The binder covered a helical stretch of a bacterial phage tail protein, the loop following it, and the end of the target's chain. This surface mixed hydrophobic side chains with small polar ones and exposed backbone.

Target sequence: MSTYFGQNTGSALAANGTECTIGQMTLVASKRCVGLPANGQLLSISSNTALFSLLGTTYGGNGTSTFALPDMRASTPNNMTWCICDSGIFPSAR

Starting design, a 92-residue minibinder: SHEIRKKLKEIKKILKEVGEENKDLKKVAESVNLEPILFHPDPILRRRSAENWKNFFKNKLKELGGKLSKKIKKKLKKIEKIYDEIIEILSQ

A model of the two together, with the target as the first chain:
């Protein structure tokens, strides 16, 4: 049984993964993300309303159905990934 | 704050009315997330959340304007106004 690796969630870790604070960006020494790689991709607003609340259309998208993640690839060291939490909790949520 | 909670309840009520009156907006009204405006620990991000949702409704009004009844347009504009009040409070 594996242990959790998250230290920035502000909450208890889930049994089969790590919990993170939605919108938190983390540089990890892995190609795998707890959330999504920050590669500038478009996301649906209706499926990612918490991320949209925080990001809006700052990084792109049409603002009625889509928004974009930041593209951090130019700032990413070898064998590391900038990740953004897309499903988790807010630190002060009940 | 209590004032912000009251204004968000008003927005929720209007969204419910809009979703009941217009099938195209029902799913939109159900997808709105007001939690970050209340609960994000960073006050700058609470304000940003309100701005992002205000702009969402502003953009929806532009996108669908000709298809929306005058009653629905008025309700969406009222939502924008309430977001402006919230943003002003969060800018203090």
């Amino acid at each position: 049984m594996s242990t959790y690796f998250g230290q920035n969630t502000g909450s208890a870790l889930a049994a089969n993964g790590t919990e993170c604070t939605i919108g938190q960006m983390t540089l990890v020494a892995s190609k795998r993300c707890v959330g999504l790689p920050a590669n500038g991709q478009l996301l649906s607003i209706s499926s990612n309303t918490a991320l949209f609340s925080l990001l809006g259309t700052t990084y792109g998208g049409n603002g009625t159905s889509t928004f974009a993640l930041p593209d951090m690839r130019a700032s990413t060291p070898n064998n590391m990934t900038w990740c953004i939490c897309d499903s988790g909790i807010f630190p002060s949520a009940r | 704050s209590h004032e912000i909670r009251k204004k968000l309840k008003e927005i929720k009520k209007i969204l419910k009315e809009v979703g009941e009156e217009n099938k195209d907006l029902k799913k939109v009204a159900e997808s709105v997330n007001l939690e970050p405006i209340l609960f994000h620990p960073d006050p700058i991000l609470r304000r940003r959340s309100a701005e992002n949702w205000k702009n969402f409704f502003k953009n929806k009004l532009k996108e669908l304007g000709g298809k929306l009844s005058k009653k629905i347009k008025k309700k969406l504009k009222k939502i924008e106004k309430i977001y402006d009040e919230i943003i002003e409070i969060l800018s203090q």

No binder here was made or tested; all structures and binding effects were computed. Each variant was built on the running best, initially the starting design, and compared with it. Mutations always refer to the binder.

## F56K

The F56K variant was assessed, and the predicted verdict was severely detrimental. Phe56, in the binder's fourth helix, had rested against target Ile45, Phe52 and Thr64. With lysine, the complex could not be modelled reliably. A charged side chain probably suited this largely hydrophobic patch poorly.

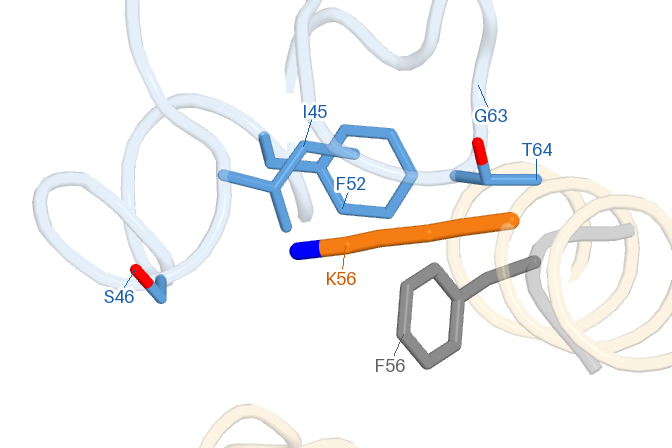
F56K laid onto the earlier pose near target Ile45, Phe52 and Thr64, with the old side chain gray, the new one orange and target residues blue. Only one of the repeated predictions is pictured each time, with dashes for its possible hydrogen bonds; the text follows the consensus of the predictions, so the two can differ.

## S49Q

If S49Q were made, binding would probably be badly compromised. Ser49, also in the fourth helix, had touched target Ser53 and hydrogen-bonded to its backbone. The variant had no dependable pose, perhaps because glutamine was too long for such a close approach.

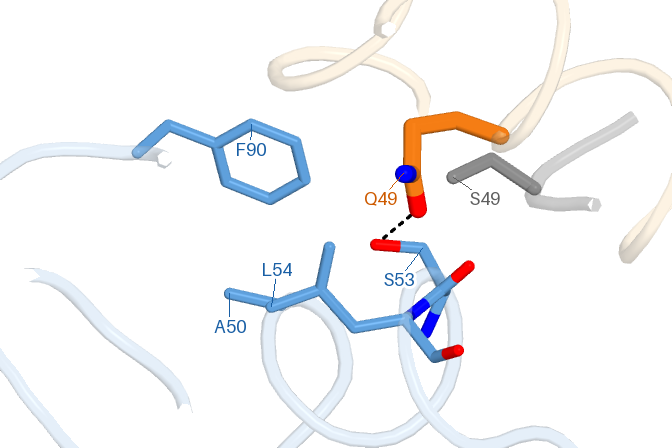
S49Q beside target Ala50, Ser53, Leu54 and Phe90.

## E63L

With E63L, the binder likely ranked far below the running best. Glu63, farther along the same helix, had lain against target Thr64 and formed a hydrogen bond with it. Leucine left the binder's placement uncertain. Its branched, nonpolar bulk may have fitted this polar edge poorly, though no contacts were available to check that.

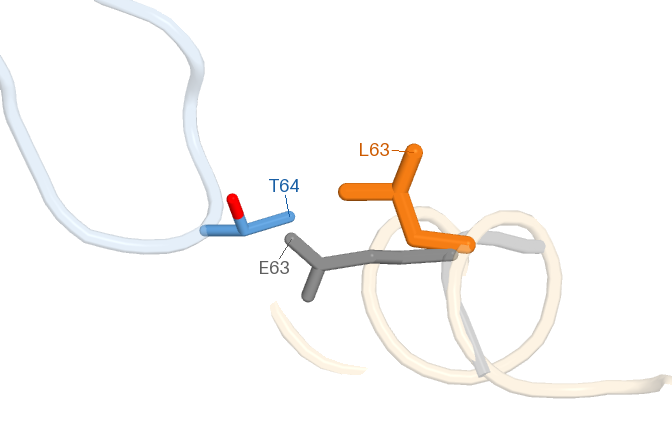
E63L laid onto the earlier pose beside target Thr64.

## R48L

The R48L variant was predicted to be a weaker binder than the running best. Arg48, in the fourth helix, had only grazed target Ser53 and Leu54, and leucine grazed just Ser53. Elsewhere, binder Phe39 gained contact with target Phe90 and Ser92, and binder His40 with target Thr21. These changes did not explain the decline.

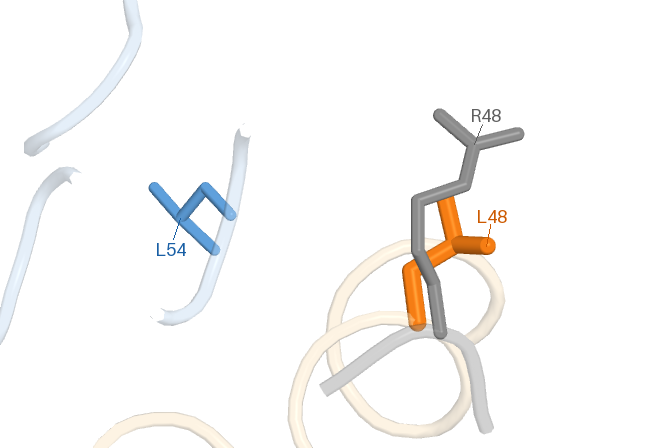
R48L near target Leu54.

## N33Y + R48T + F56V + N59T

The combination N33Y + R48T + F56V + N59T tended to worsen predicted binding greatly. In a binder loop, Tyr33 gave up asparagine's hydrogen bond to target Thr49 while lying against Thr49, Ala50 and Phe90. Thr48 stayed marginal, and Thr59 moved into contact with target Thr64.

Val56 kept target Phe52 but lost Ile45 and Thr64. Binder Asn52 gained a hydrogen bond to the target's Phe52 backbone, but binder Lys60 and Glu63 lost theirs to Thr64. This variant could not single out the mutation responsible.

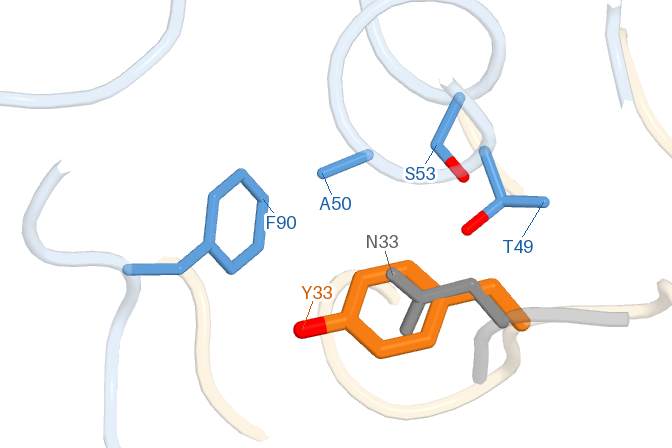
N33Y among target Thr49, Ala50, Ser53 and Phe90.

## P36T + F39N + R48F + N52S

Predicted binding after P36T + F39N + R48F + N52S was sharply reduced. Pro36, in the binder's third helix, had touched target Ser53 and Phe90, while Phe39 and Arg48 had been peripheral. Asn52, in the fourth helix, had met target Gly56 and hydrogen-bonded to the backbone of Ser53. No trustworthy pose emerged to separate the effects.

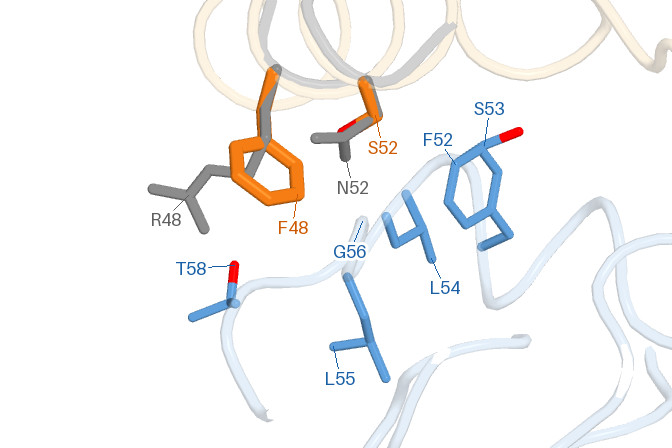
N52S and R48F laid onto the earlier pose near target Phe52, Ser53, Leu54 and Gly56.

## R5E

For R5E, the computed verdict was inconsequential. Neither arginine nor glutamate at this position in the first helix made lasting contact with the target, which probably explained why reversing the charge mattered so little.

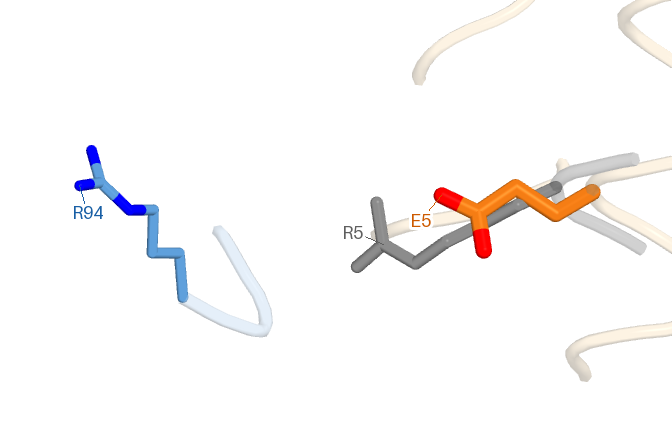
R5E shown with target Arg94.

## N52S

Made alone, N52S would probably compromise binding severely. As in the earlier combination containing it, no reliable pose was found, so this mutation could have sufficed for that decline. Serine can form hydrogen bonds, but it was presumably too short to replace the asparagine amide's reach to the backbone of target Ser53.

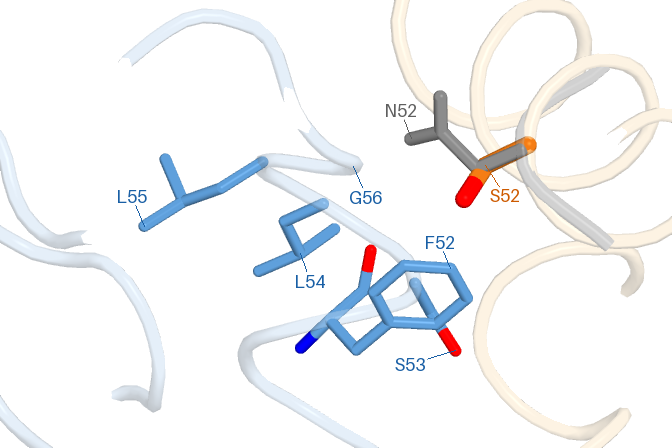
N52S laid onto the earlier pose near target Phe52, Ser53, Leu54 and Gly56.

## F39I

With F39I, the binder likely ranked alongside the running best. Phe39, in the third helix, had only brushed target Ser92. Isoleucine instead settled against target Phe90, and binder Asn52 added a hydrogen bond to the target's Phe52 backbone. The extra contacts brought no clear benefit, and the mutation was not kept.

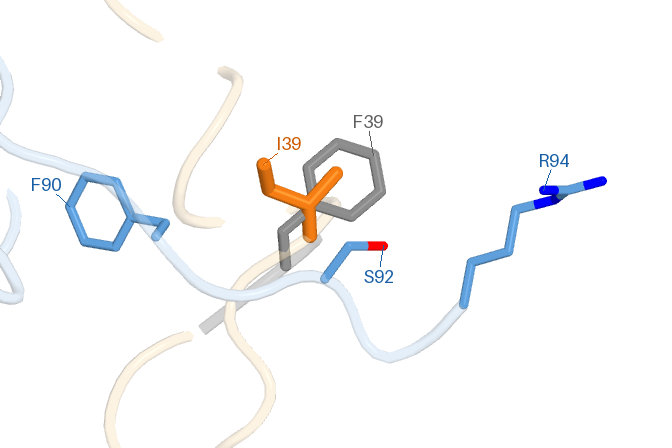
F39I near target Phe90, Ser92 and Arg94.

## F56V

The F56V variant was a weaker binder than the running best in the prediction. Valine still touched target Phe52 but no longer Ile45 or Thr64, and binder Lys60 and Glu63 lost their hydrogen bonds to Thr64. This mutation alone thus reproduced several losses seen in the combination with N33Y. Together with F56K, it suggested that the site needed size as well as hydrophobicity.

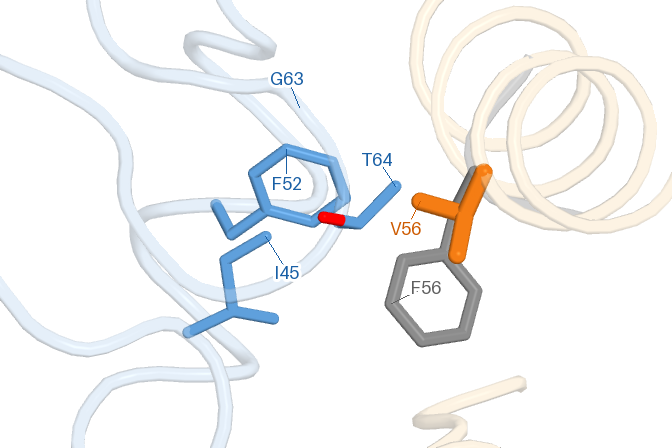
F56V facing target Ile45, Phe52, Gly63 and Thr64.

## H40N

H40N tended to leave predicted binding alone. His40, in the loop after the third helix, had leaned on target Leu54 and Phe90, whereas asparagine only skimmed Phe90 and Pro91. Binder Arg48 picked up the Leu54 contact and binder Asn52 bonded to the target's Phe52 backbone, possibly offsetting the loss. The running best stayed unchanged.

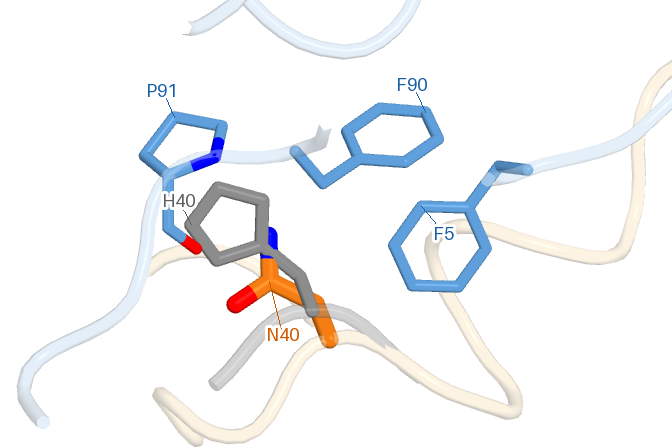
H40N near target Phe5, Phe90 and Pro91, with the old binder laid onto the new pose.

## H40F

Binding after H40F was predicted to improve. Phenylalanine kept histidine's contacts with target Leu54 and Phe90 and added Ser53, while binder Phe39 also reached Phe90. The bond from binder Asn52 to the target's Phe52 backbone appeared again, but it had accompanied neutral variants too. A better explanation was that a nonpolar ring suited the hydrophobic surface more than histidine or asparagine did. This variant became the running best.

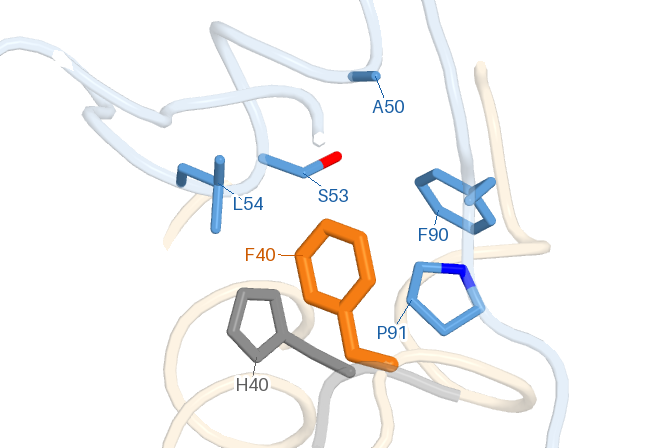
H40F among target Ser53, Leu54, Phe90 and Pro91.

## W53Q

For W53Q, the predicted verdict was strongly detrimental. Trp53, in the fourth helix, had covered target Ile45, Thr49 and Phe52 and hydrogen-bonded to Ser53. Glutamine kept the bond but lost the packing, and binder Asn52 lost its hold on target Phe52. The ring's broad surface apparently mattered more than its polar contact.

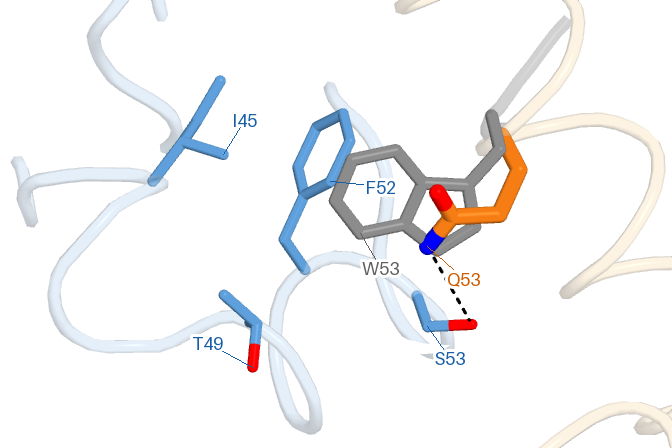
W53Q facing target Ile45, Thr49, Phe52 and Ser53.

## P36V

If P36V were made, binding would probably be improved. Proline had touched target Ser53 and Phe90; valine touched Thr49 and Phe90. Binder Val32 replaced Ser31 against target Ser46, and binder Asn33 let go of target Thr49. Binder Asp42 also met target Ser92 and bonded to the Ala93 backbone.

The gain may have come from valine's nonpolar fit, from the resettling of nearby loops, or both. This variant, carrying H40F + P36V, became the running best.

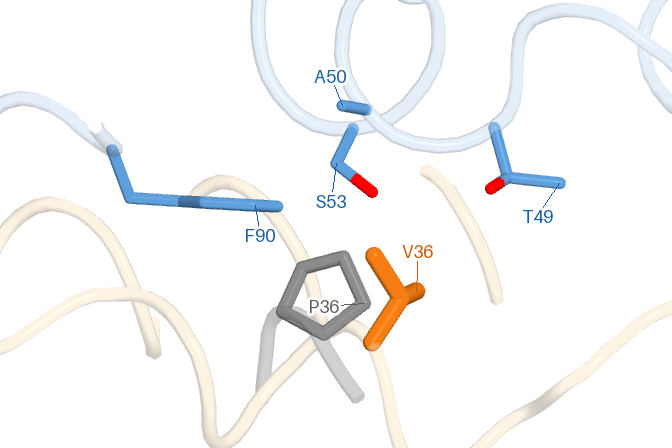
P36V near target Thr49, Ala50, Ser53 and Phe90, with the old binder laid onto the new pose.

## W53F

With W53F, the binder likely ranked level with the running best. Phenylalanine stayed against target Thr49 and Phe52, though it lost Ile45 and the hydrogen bond to Ser53. Glutamine had kept that bond and fared far worse, so aromatic packing seemed to be the main requirement. Trp53 was retained.

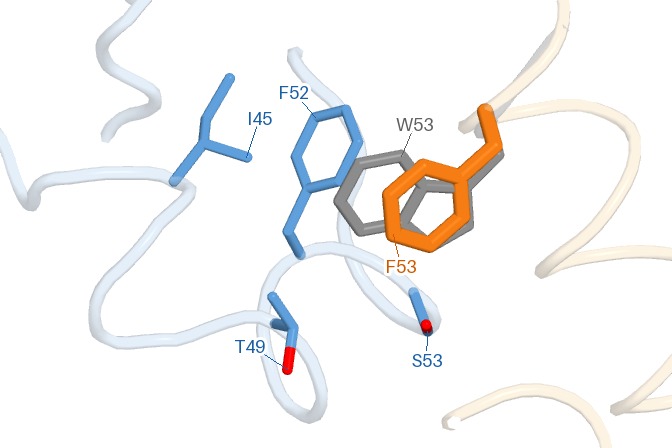
W53F facing target Ile45, Thr49, Phe52 and Ser53.

## V36T

The V36T variant was expected to bind more weakly than the running best. Threonine kept target Phe90 but traded Thr49 for Ala50, and binder Val32 lost target Ser46. Threonine resembles valine in shape, with a hydroxyl replacing a methyl, so the site probably preferred a nonpolar group.

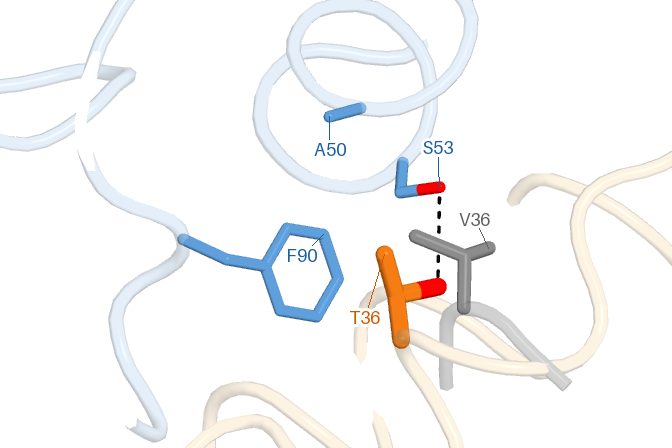
V36T near target Ala50, Ser53 and Phe90.

## E63A

E63A tended to leave modelled binding where it was. Alanine lost glutamate's hydrogen bond to target Thr64 and hardly reached that residue. The bond therefore looked dispensable, and the earlier E63L result more plausibly reflected leucine's bulk, although the two were tried on different backgrounds. Glu63 was retained.

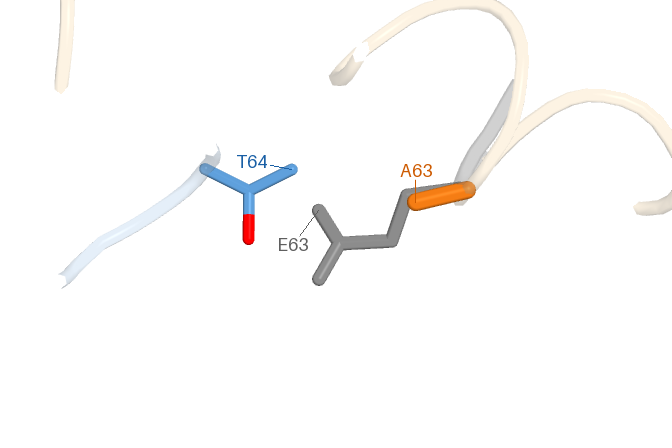
E63A beside target Thr64.

## N33D + F39Q + L45N + S49A

Predicted binding after N33D + F39Q + L45N + S49A was improved. Position 33 remained without steady target contact, and Gln39 touched target Phe90 as phenylalanine had. In the fourth helix, Asn45 exchanged leucine's packing against target Leu54, Pro91, Ser92 and Ala93 for a hydrogen bond to the Pro91 backbone. Ala49 stayed against target Ser53 without serine's hydrogen bond, and binder Arg48 gained a bond to the target's Leu54 backbone.

The new backbone bonds may have helped, but no mutation was isolated for credit. The whole set was carried forward.

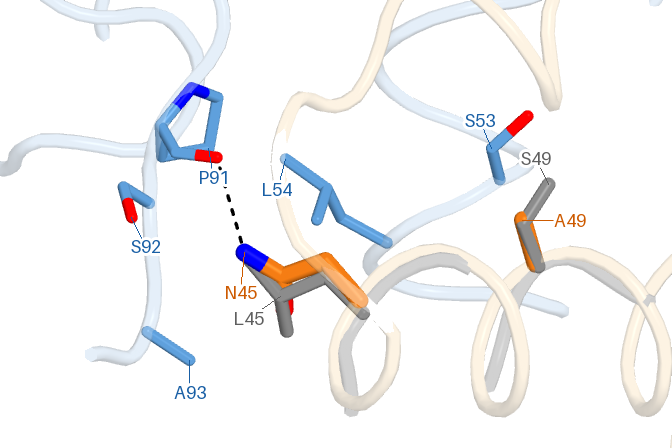
L45N and S49A near target Ser53, Leu54, Pro91, Ser92 and Ala93.

## The resulting design

The best design overall carried N33D + P36V + F39Q + H40F + L45N + S49A. It had a confidently modelled interface and was predicted to bind far better than the starting design.

Final sequence: SHEIRKKLKEIKKILKEVGEENKDLKKVAESVDLEVILQFPDPINRRRAAENWKNFFKNKLKELGGKLSKKIKKKLKKIEKIYDEIIEILSQ

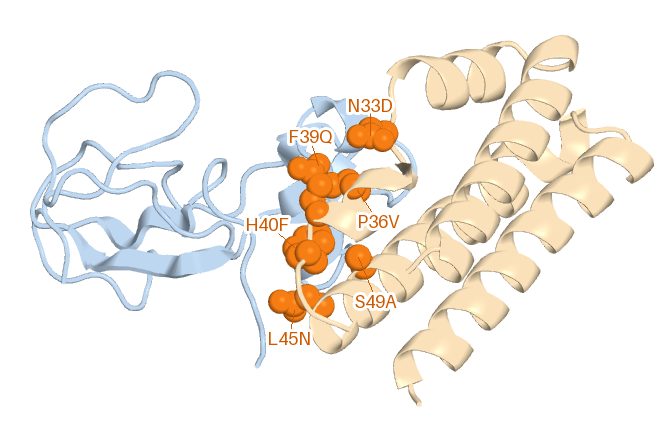
The whole final complex, with the target pale blue, the binder pale orange and side chains that differ from the start as orange spheres.

## What this target wanted

The predictions favored nonpolar cover for two target patches. Around target Ile45, Thr49 and Phe52, they favored aromatic rings: tryptophan or phenylalanine at binder position 53 and phenylalanine at 56. Around target Leu54 and Phe90, they favored phenylalanine at binder position 40, with valine at 36 reaching from Phe90 to Thr49.

Between the patches, the predictions favored asparagine at binder position 52, bonding to the backbone of target Ser53, and a small residue such as serine or alanine at 49. Binder Asp42, Asn45, Arg48 and Lys60 also bonded to target backbone, though their individual worth was not established. Binder position 39 was tolerant, and 63 accepted glutamate or alanine.

The changes to avoid, on these predictions, were a charged or smaller residue at binder position 56, polar replacements at 36 or 53, a shorter side chain at 52, a long one at 49, and leucine at 48 or 63.